The target was small ribosomal subunit protein bS6c from Eustigmatophyceae.

Target sequence: MKNSLSRYESLLIFSSDYSPKQLRFLGYYYAKTLREWGASKIHVRYRGKRSLSYNIKGAKIGDYIELRFNLLPSNLSLYQSLIKLDNHALRSFTRKKTTNIKFVSL

Starting nanobody (VHH), numbered sequentially along the chain: QVQLQESGGGLVQAGGSLRLSCTTSGFTSSIIGLSWFRQAPGEEREFVGRILVEDGKTRYADSVKGRFTISRDNAKNTFYLQMNSLKTEDTAVYYCAALLYSSAKTYWGQGTQVTVSS

Nothing here was measured: all structures and outcomes are computed predictions.

## Trial 1: p.Arg50Met and p.Glu54Ser

The mutations p.Arg50Met and p.Glu54Ser, both in the binder's CDR2, gave a large predicted loss against the starting design, the first incumbent. Arg50 had formed a salt bridge with target Asp17 and a hydrogen bond with target Tyr18, while Glu54 had hydrogen-bonded to target Ser19 and Gln22. Methionine is uncharged and serine short, so neither was likely to preserve those bonds. The variant could not be placed reliably on the target.

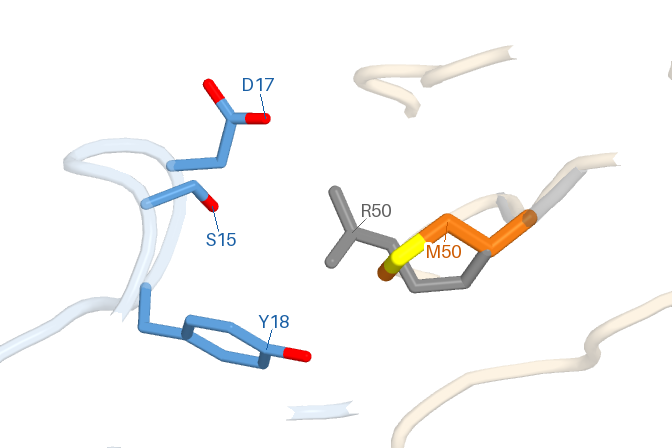
Mutation p.Arg50Met, overlaid on the incumbent's pose, with the old side chain gray, the new one orange, and target Ser15, Asp17 and Tyr18 blue. Here and below, any dashes link polar atoms that lie close in one sampled model; the text follows the consensus of the predictions, so the two can differ.

## Trial 2: p.Arg50Pro and p.Arg59Tyr

Pairing p.Arg50Pro with p.Arg59Tyr also brought a large predicted loss. Binder Arg59, in CDR2, had hydrogen-bonded to the backbone of target Asn87 and rested against target Leu90. Both arginines were now gone, and proline may also have strained the backbone. No dependable binding mode emerged, and the two effects could not be separated.

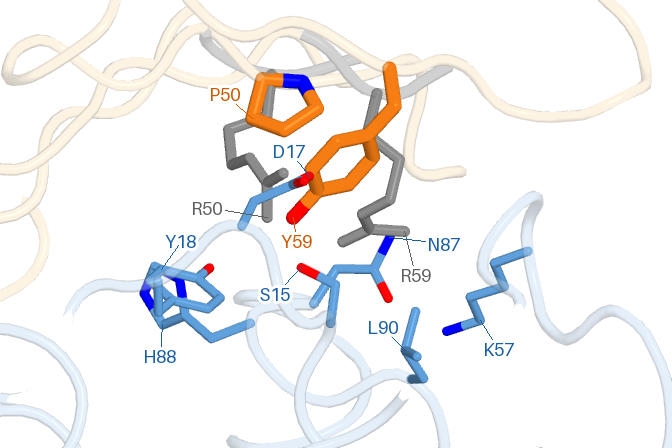
Mutations p.Arg50Pro and p.Arg59Tyr, overlaid on the incumbent's pose, with target Asp17, Tyr18, Asn87 and Leu90.

## Trial 3: p.Arg50Ser

On its own, p.Arg50Ser caused a large predicted loss. The binder's placement became uncertain, plausibly because a small, neutral serine could not replace the bonds to target Asp17 and Tyr18. With its other residues unchanged, the starting design appeared to depend on this arginine.

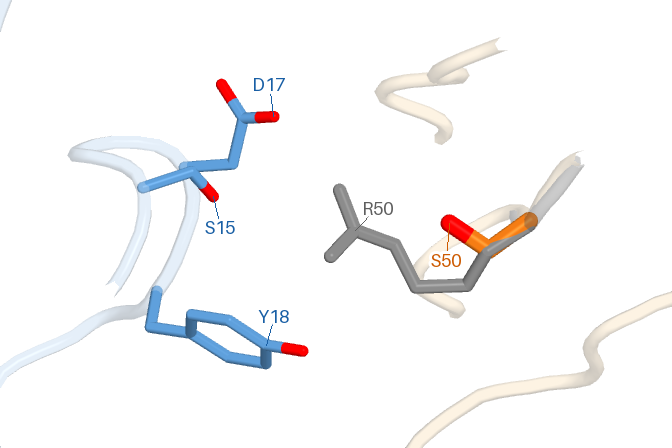
Mutation p.Arg50Ser, overlaid on the incumbent's pose, with target Ser15, Asp17 and Tyr18.

## Trial 4: p.Thr58Val and p.Arg59Ser

The adjacent mutations p.Thr58Val and p.Arg59Ser produced a large predicted loss, with no trustworthy model of the complex. Binder Thr58 had only grazed target Asp17, whereas Arg59 had reached target Asn87 and Leu90. Shortening the arginine seemed the likelier cause, although the removal of threonine's hydroxyl could have contributed.

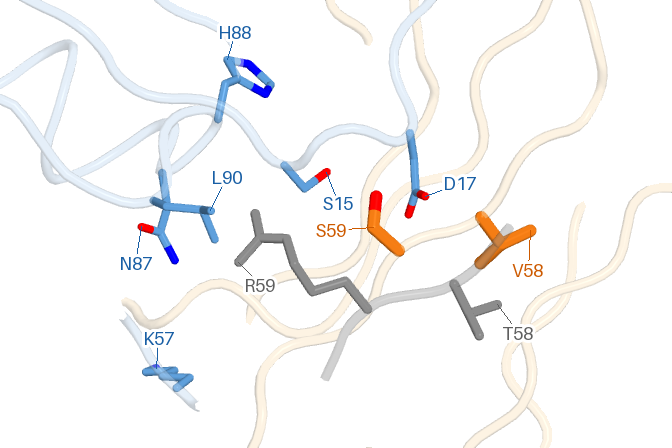
Mutations p.Thr58Val and p.Arg59Ser with target Asp17, Asn87, His88 and Leu90.

## Trial 5: p.Leu52Asn and p.Leu99Tyr

With p.Leu52Asn and p.Leu99Tyr, the predicted loss was again large. Binder Leu52 had lain against target Asp17 and Tyr18, and Leu99, in CDR3, against target Phe25, Tyr29 and His88. Leucine suits such ring-rich surfaces. Asparagine may have been too polar or tyrosine too bulky, but the variant's pose was too uncertain to tell.

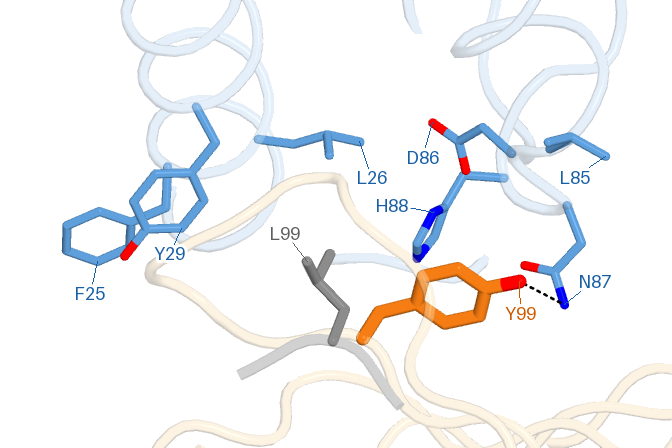
Mutation p.Leu99Tyr with target Phe25, Leu26, Tyr29 and His88.

## Trial 6: p.Tyr101Asn and p.Ala104Trp

In CDR3, p.Tyr101Asn and p.Ala104Trp led to a large predicted loss. Both binder positions had met a helical stretch of the target: Tyr101 at target Lys21, Gln22 and Phe25, and Ala104 at target Phe25, Tyr28 and Tyr29. Removing one ring and adding a bigger one nearby could have left both a gap and a clash, though no reliable structure was available to check.

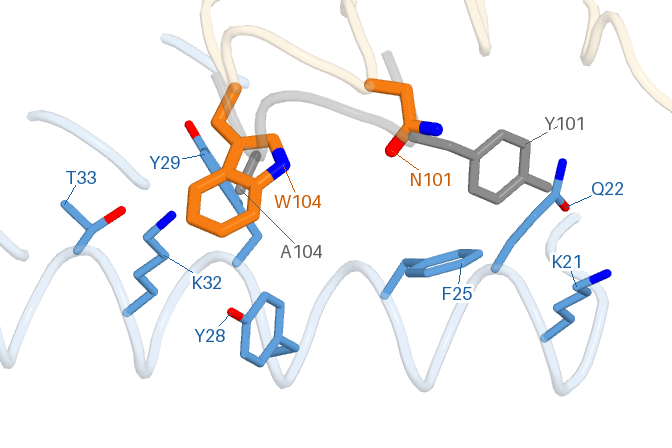
Mutations p.Tyr101Asn and p.Ala104Trp with target Lys21, Gln22, Phe25, Tyr28 and Tyr29.

## Trial 7: p.Ile32Leu and p.Arg50Asn

Combining p.Ile32Leu with p.Arg50Asn yielded a predicted gain, and both passed into the new incumbent. In CDR1, Leu32 kept isoleucine's contacts with target Gln22 and Phe25 and added target Leu26, perhaps because leucine branches farther from the backbone. Binder Asn50 had no salt bridge and only brushed target Tyr18, while Tyr101 lost its contacts with target Lys21 and Gln22.

Arg50 was therefore replaceable in this setting. Better packing at position 32 may have compensated, or asparagine may have fitted position 50 better than the earlier substitutes. Neither mutation was tested alone.

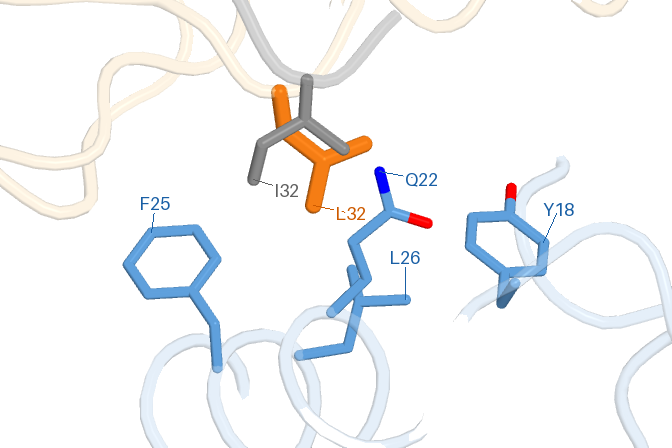
Mutation p.Ile32Leu with target Tyr18, Gln22, Phe25 and Leu26.

## Trial 8: p.Leu32Phe

The single mutation p.Leu32Phe gave a further predicted gain and was carried forward. Phe32 reached target Tyr18 as well as Gln22, Phe25 and Leu26, suggesting that a broad ring filled this largely nonpolar site better.

Contacts shifted elsewhere too. Binder Arg59 gained a hydrogen bond to target Tyr18, Tyr101 regained target Lys21, and the backbone of Ser103 hydrogen-bonded to target Lys32. In exchange, binder Phe37 lost its packing against target Asp86, as did binder Leu52 and Lys57 against target Asp17.

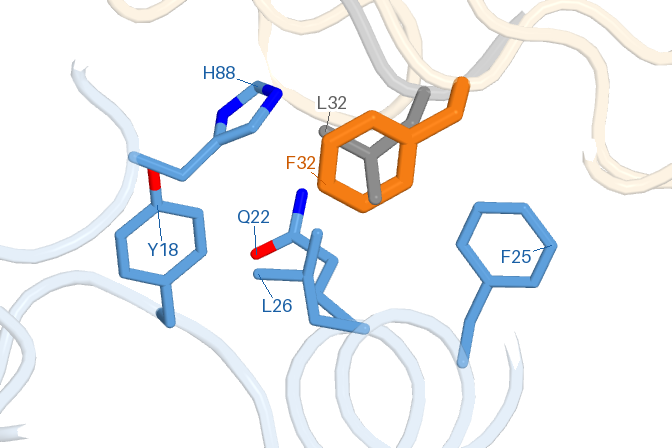
Mutation p.Leu32Phe with target Tyr18, Gln22, Phe25, Leu26 and His88.

## Trial 9: p.Phe32Met and p.Glu54Arg

Introducing p.Phe32Met and p.Glu54Arg resulted in a large predicted loss and left the binding mode unresolved. Flexible methionine may have matched target Tyr18 and Phe25 less well than the ring had. Arginine, meanwhile, reversed the charge where binder Glu54 had hydrogen-bonded to target Ser19. Either change could have been responsible.

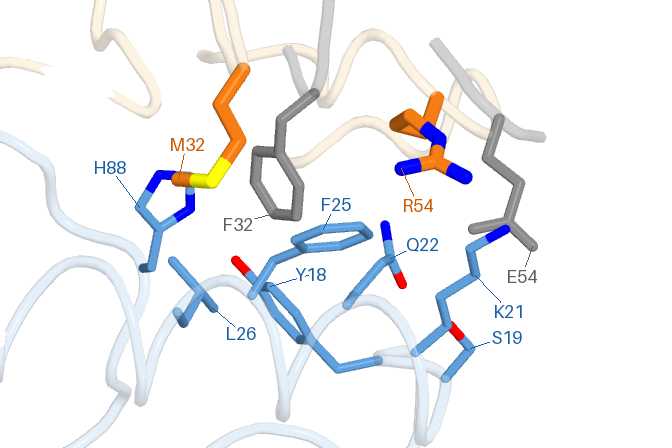
Mutations p.Phe32Met and p.Glu54Arg with target Tyr18, Ser19, Gln22 and Phe25.

## Trial 10: p.Phe32Ala and p.Lys57Tyr

For p.Phe32Ala with p.Lys57Tyr, the result was a large predicted loss, and the complex could not be modelled with confidence. Binder Lys57 had been at the fringe of target Asp17, whereas Phe32 had sat among target Tyr18, Gln22, Phe25 and Leu26. The space left by alanine was the more plausible explanation, though it was not isolated.

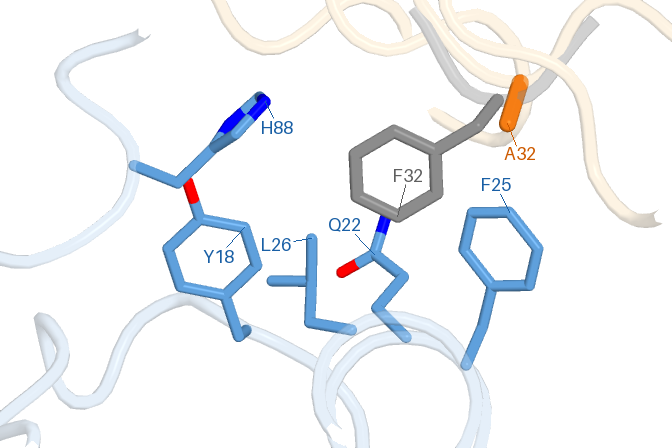
Mutation p.Phe32Ala, overlaid on the incumbent's pose, with target Tyr18, Gln22, Phe25 and Leu26.

## Trial 11: p.Lys57His and p.Ala104Phe

Together, p.Lys57His and p.Ala104Phe came out as a predicted loss. Binder His57 settled against target Asp17, and Phe104 added target Tyr29 to alanine's contacts with target Phe25, Tyr28 and Lys32. However, the hydrogen bond between binder Ser103 and target Lys32 disappeared. The larger ring may have displaced CDR3, but the contacts did not clearly explain the result. Touching more of the target was no guarantee of improvement.

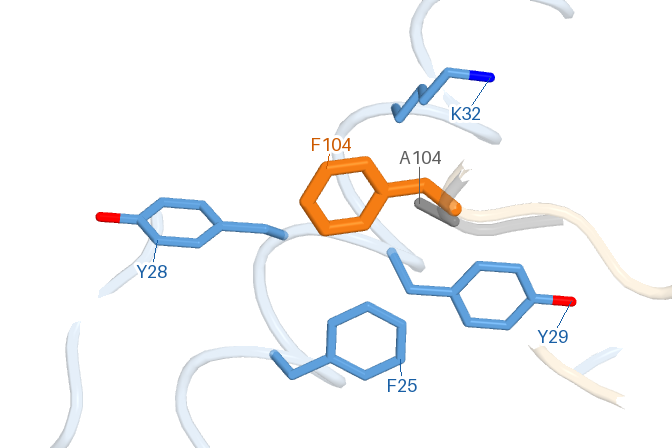
Mutation p.Ala104Phe with target Phe25, Tyr28, Tyr29 and Lys32.

## Trial 12: p.Tyr101Val and p.Ala104Val

The variant carrying p.Tyr101Val and p.Ala104Val showed a large predicted loss. Where binder Tyr101 had leaned on target Lys21 and Phe25, valine scarcely reached Phe25. Binder Val104 kept alanine's contacts and added target Tyr29. The missing ring was the obvious suspect, although crowding at position 104 remained possible.

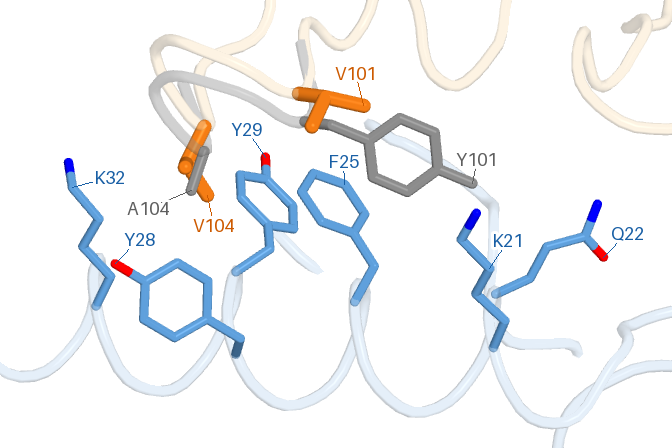
Mutations p.Tyr101Val and p.Ala104Val with target Lys21, Phe25, Tyr28, Tyr29 and Lys32.

## Trial 13: p.Asp55Tyr and p.Tyr101Asn

After p.Asp55Tyr and p.Tyr101Asn came another large predicted loss, with no convincing placement of the binder. Its Asp55, in CDR2, had only skimmed target Asp17 and Gln22, while its Tyr101 had offered a broad face to target Lys21 and Phe25. Each replacement of Tyr101 had fared badly, which suggested that the ring mattered, although a second mutation was always present.

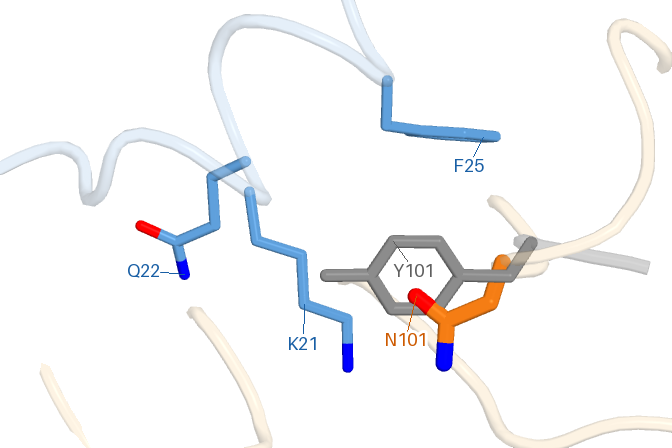
Mutation p.Tyr101Asn, overlaid on the incumbent's pose, with target Lys21, Gln22 and Phe25.

## Trial 14: p.Phe32Asn and p.Leu100Ile

Mutations p.Phe32Asn and p.Leu100Ile incurred a large predicted loss and left the pose in doubt. Binder Leu100 had made only glancing contact with target Phe25, and isoleucine preserved its nonpolar character. The more probable cause was putting a small polar amide where binder Phe32 had covered target Tyr18, Phe25 and Leu26.

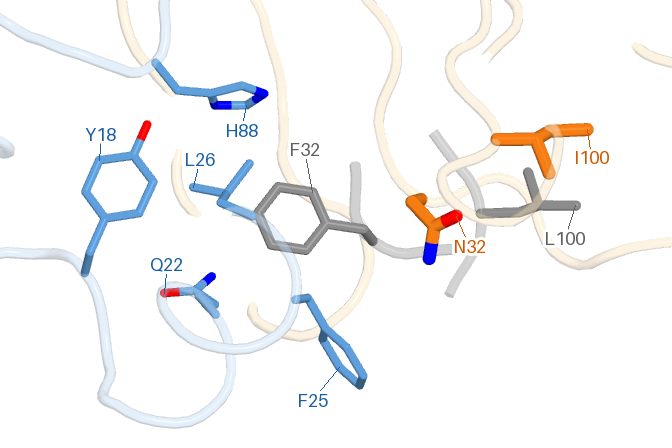
Mutations p.Phe32Asn and p.Leu100Ile with target Tyr18, Gln22, Phe25 and Leu26.

## Trial 15: p.Asp55His and p.Lys105Arg

With p.Asp55His and p.Lys105Arg there was a predicted gain, and both joined the incumbent. Binder His55 hydrogen-bonded to the backbone of target Asp17, a residue that aspartate had hardly touched, and binder Lys57 again rested against it. Removing a negative charge near target Asp17 may also have eased repulsion.

Binder Arg105, like the lysine before it, only grazed target Lys32, and binder Ser103 lost its hydrogen bond to that residue. The contacts pointed toward His55 as the source of the gain without proving it.

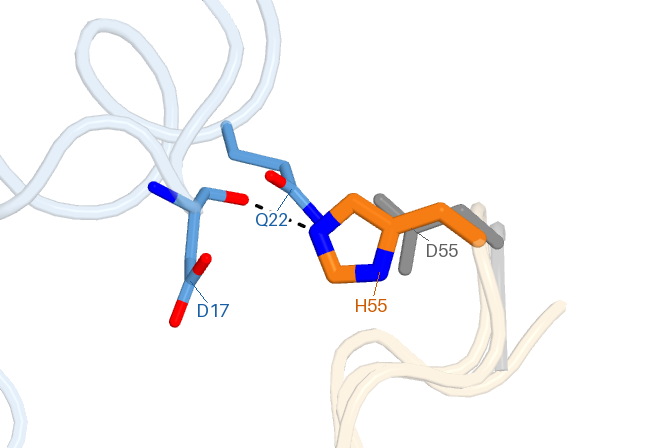
Mutation p.Asp55His with target Asp17 and Gln22.

## Trial 16: p.Leu52Ile

Alone, p.Leu52Ile registered a predicted loss, so leucine stayed. Both side chains lay against target Tyr18, leaving the difference unexplained by contacts. Isoleucine's branch next to the backbone may have fitted CDR2 less comfortably.

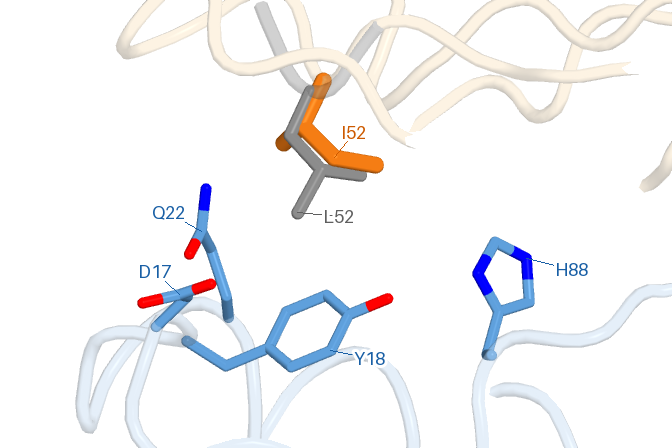
Mutation p.Leu52Ile with target Asp17, Tyr18, Gln22 and His88.

## The resulting design

The best design overall was the incumbent from trial 15, a large predicted gain over the start with a confidently modelled interface. Relative to the start, it carried p.Ile32Phe, p.Arg50Asn, p.Asp55His and p.Lys105Arg.

Final sequence: QVQLQESGGGLVQAGGSLRLSCTTSGFTSSIFGLSWFRQAPGEEREFVGNILVEHGKTRYADSVKGRFTISRDNAKNTFYLQMNSLKTEDTAVYYCAALLYSSARTYWGQGTQVTVSS

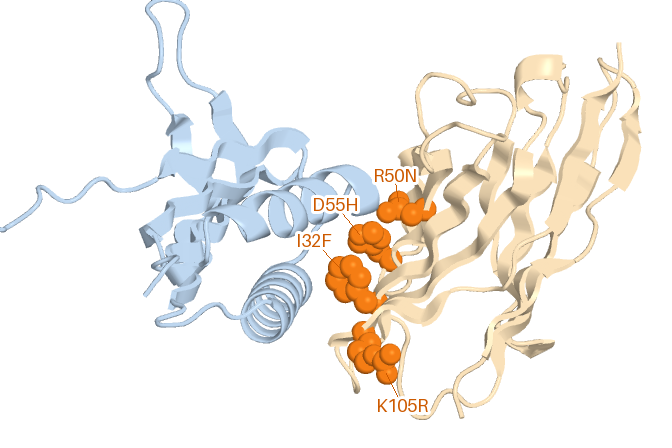
The whole final complex, with the target pale blue, the binder pale orange, and side chains that differ from the start as orange spheres.

Against the helical surface around target Phe25, the predictions favored well-fitted nonpolar side chains. The clearest case was phenylalanine at binder position 32, which in the final model met target Tyr18, Gln22, Phe25, Leu26 and His88. Evidence from paired mutations also supported leucine at 99, tyrosine at 101 and a small alanine at 104.

Around the target's loop from Asp17 to Ser19, the predictions favored mostly polar partners in CDR2. Binder Glu54 hydrogen-bonded to target Ser19 and Gln22, and binder Arg59 to target Tyr18 and the Asn87 backbone. Target Asp17 formed a backbone hydrogen bond with binder His55 and a salt bridge with binder Lys57, while binder Leu52 covered target Tyr18. Untested binder positions completed the interface: Thr106 hydrogen-bonded to target Tyr29, framework Phe37 and Trp108 met target Leu85, and framework Phe47 met target Asn87.

The predictions argued against smaller or polar residues at binder position 32, isoleucine at 52, and serine at 50 in the starting background. Less certainly, because the mutations came in pairs, they disfavored removing the ring at 101, adding bulk at 99 or 104, and giving up the hydrogen bonds at 54 or 59.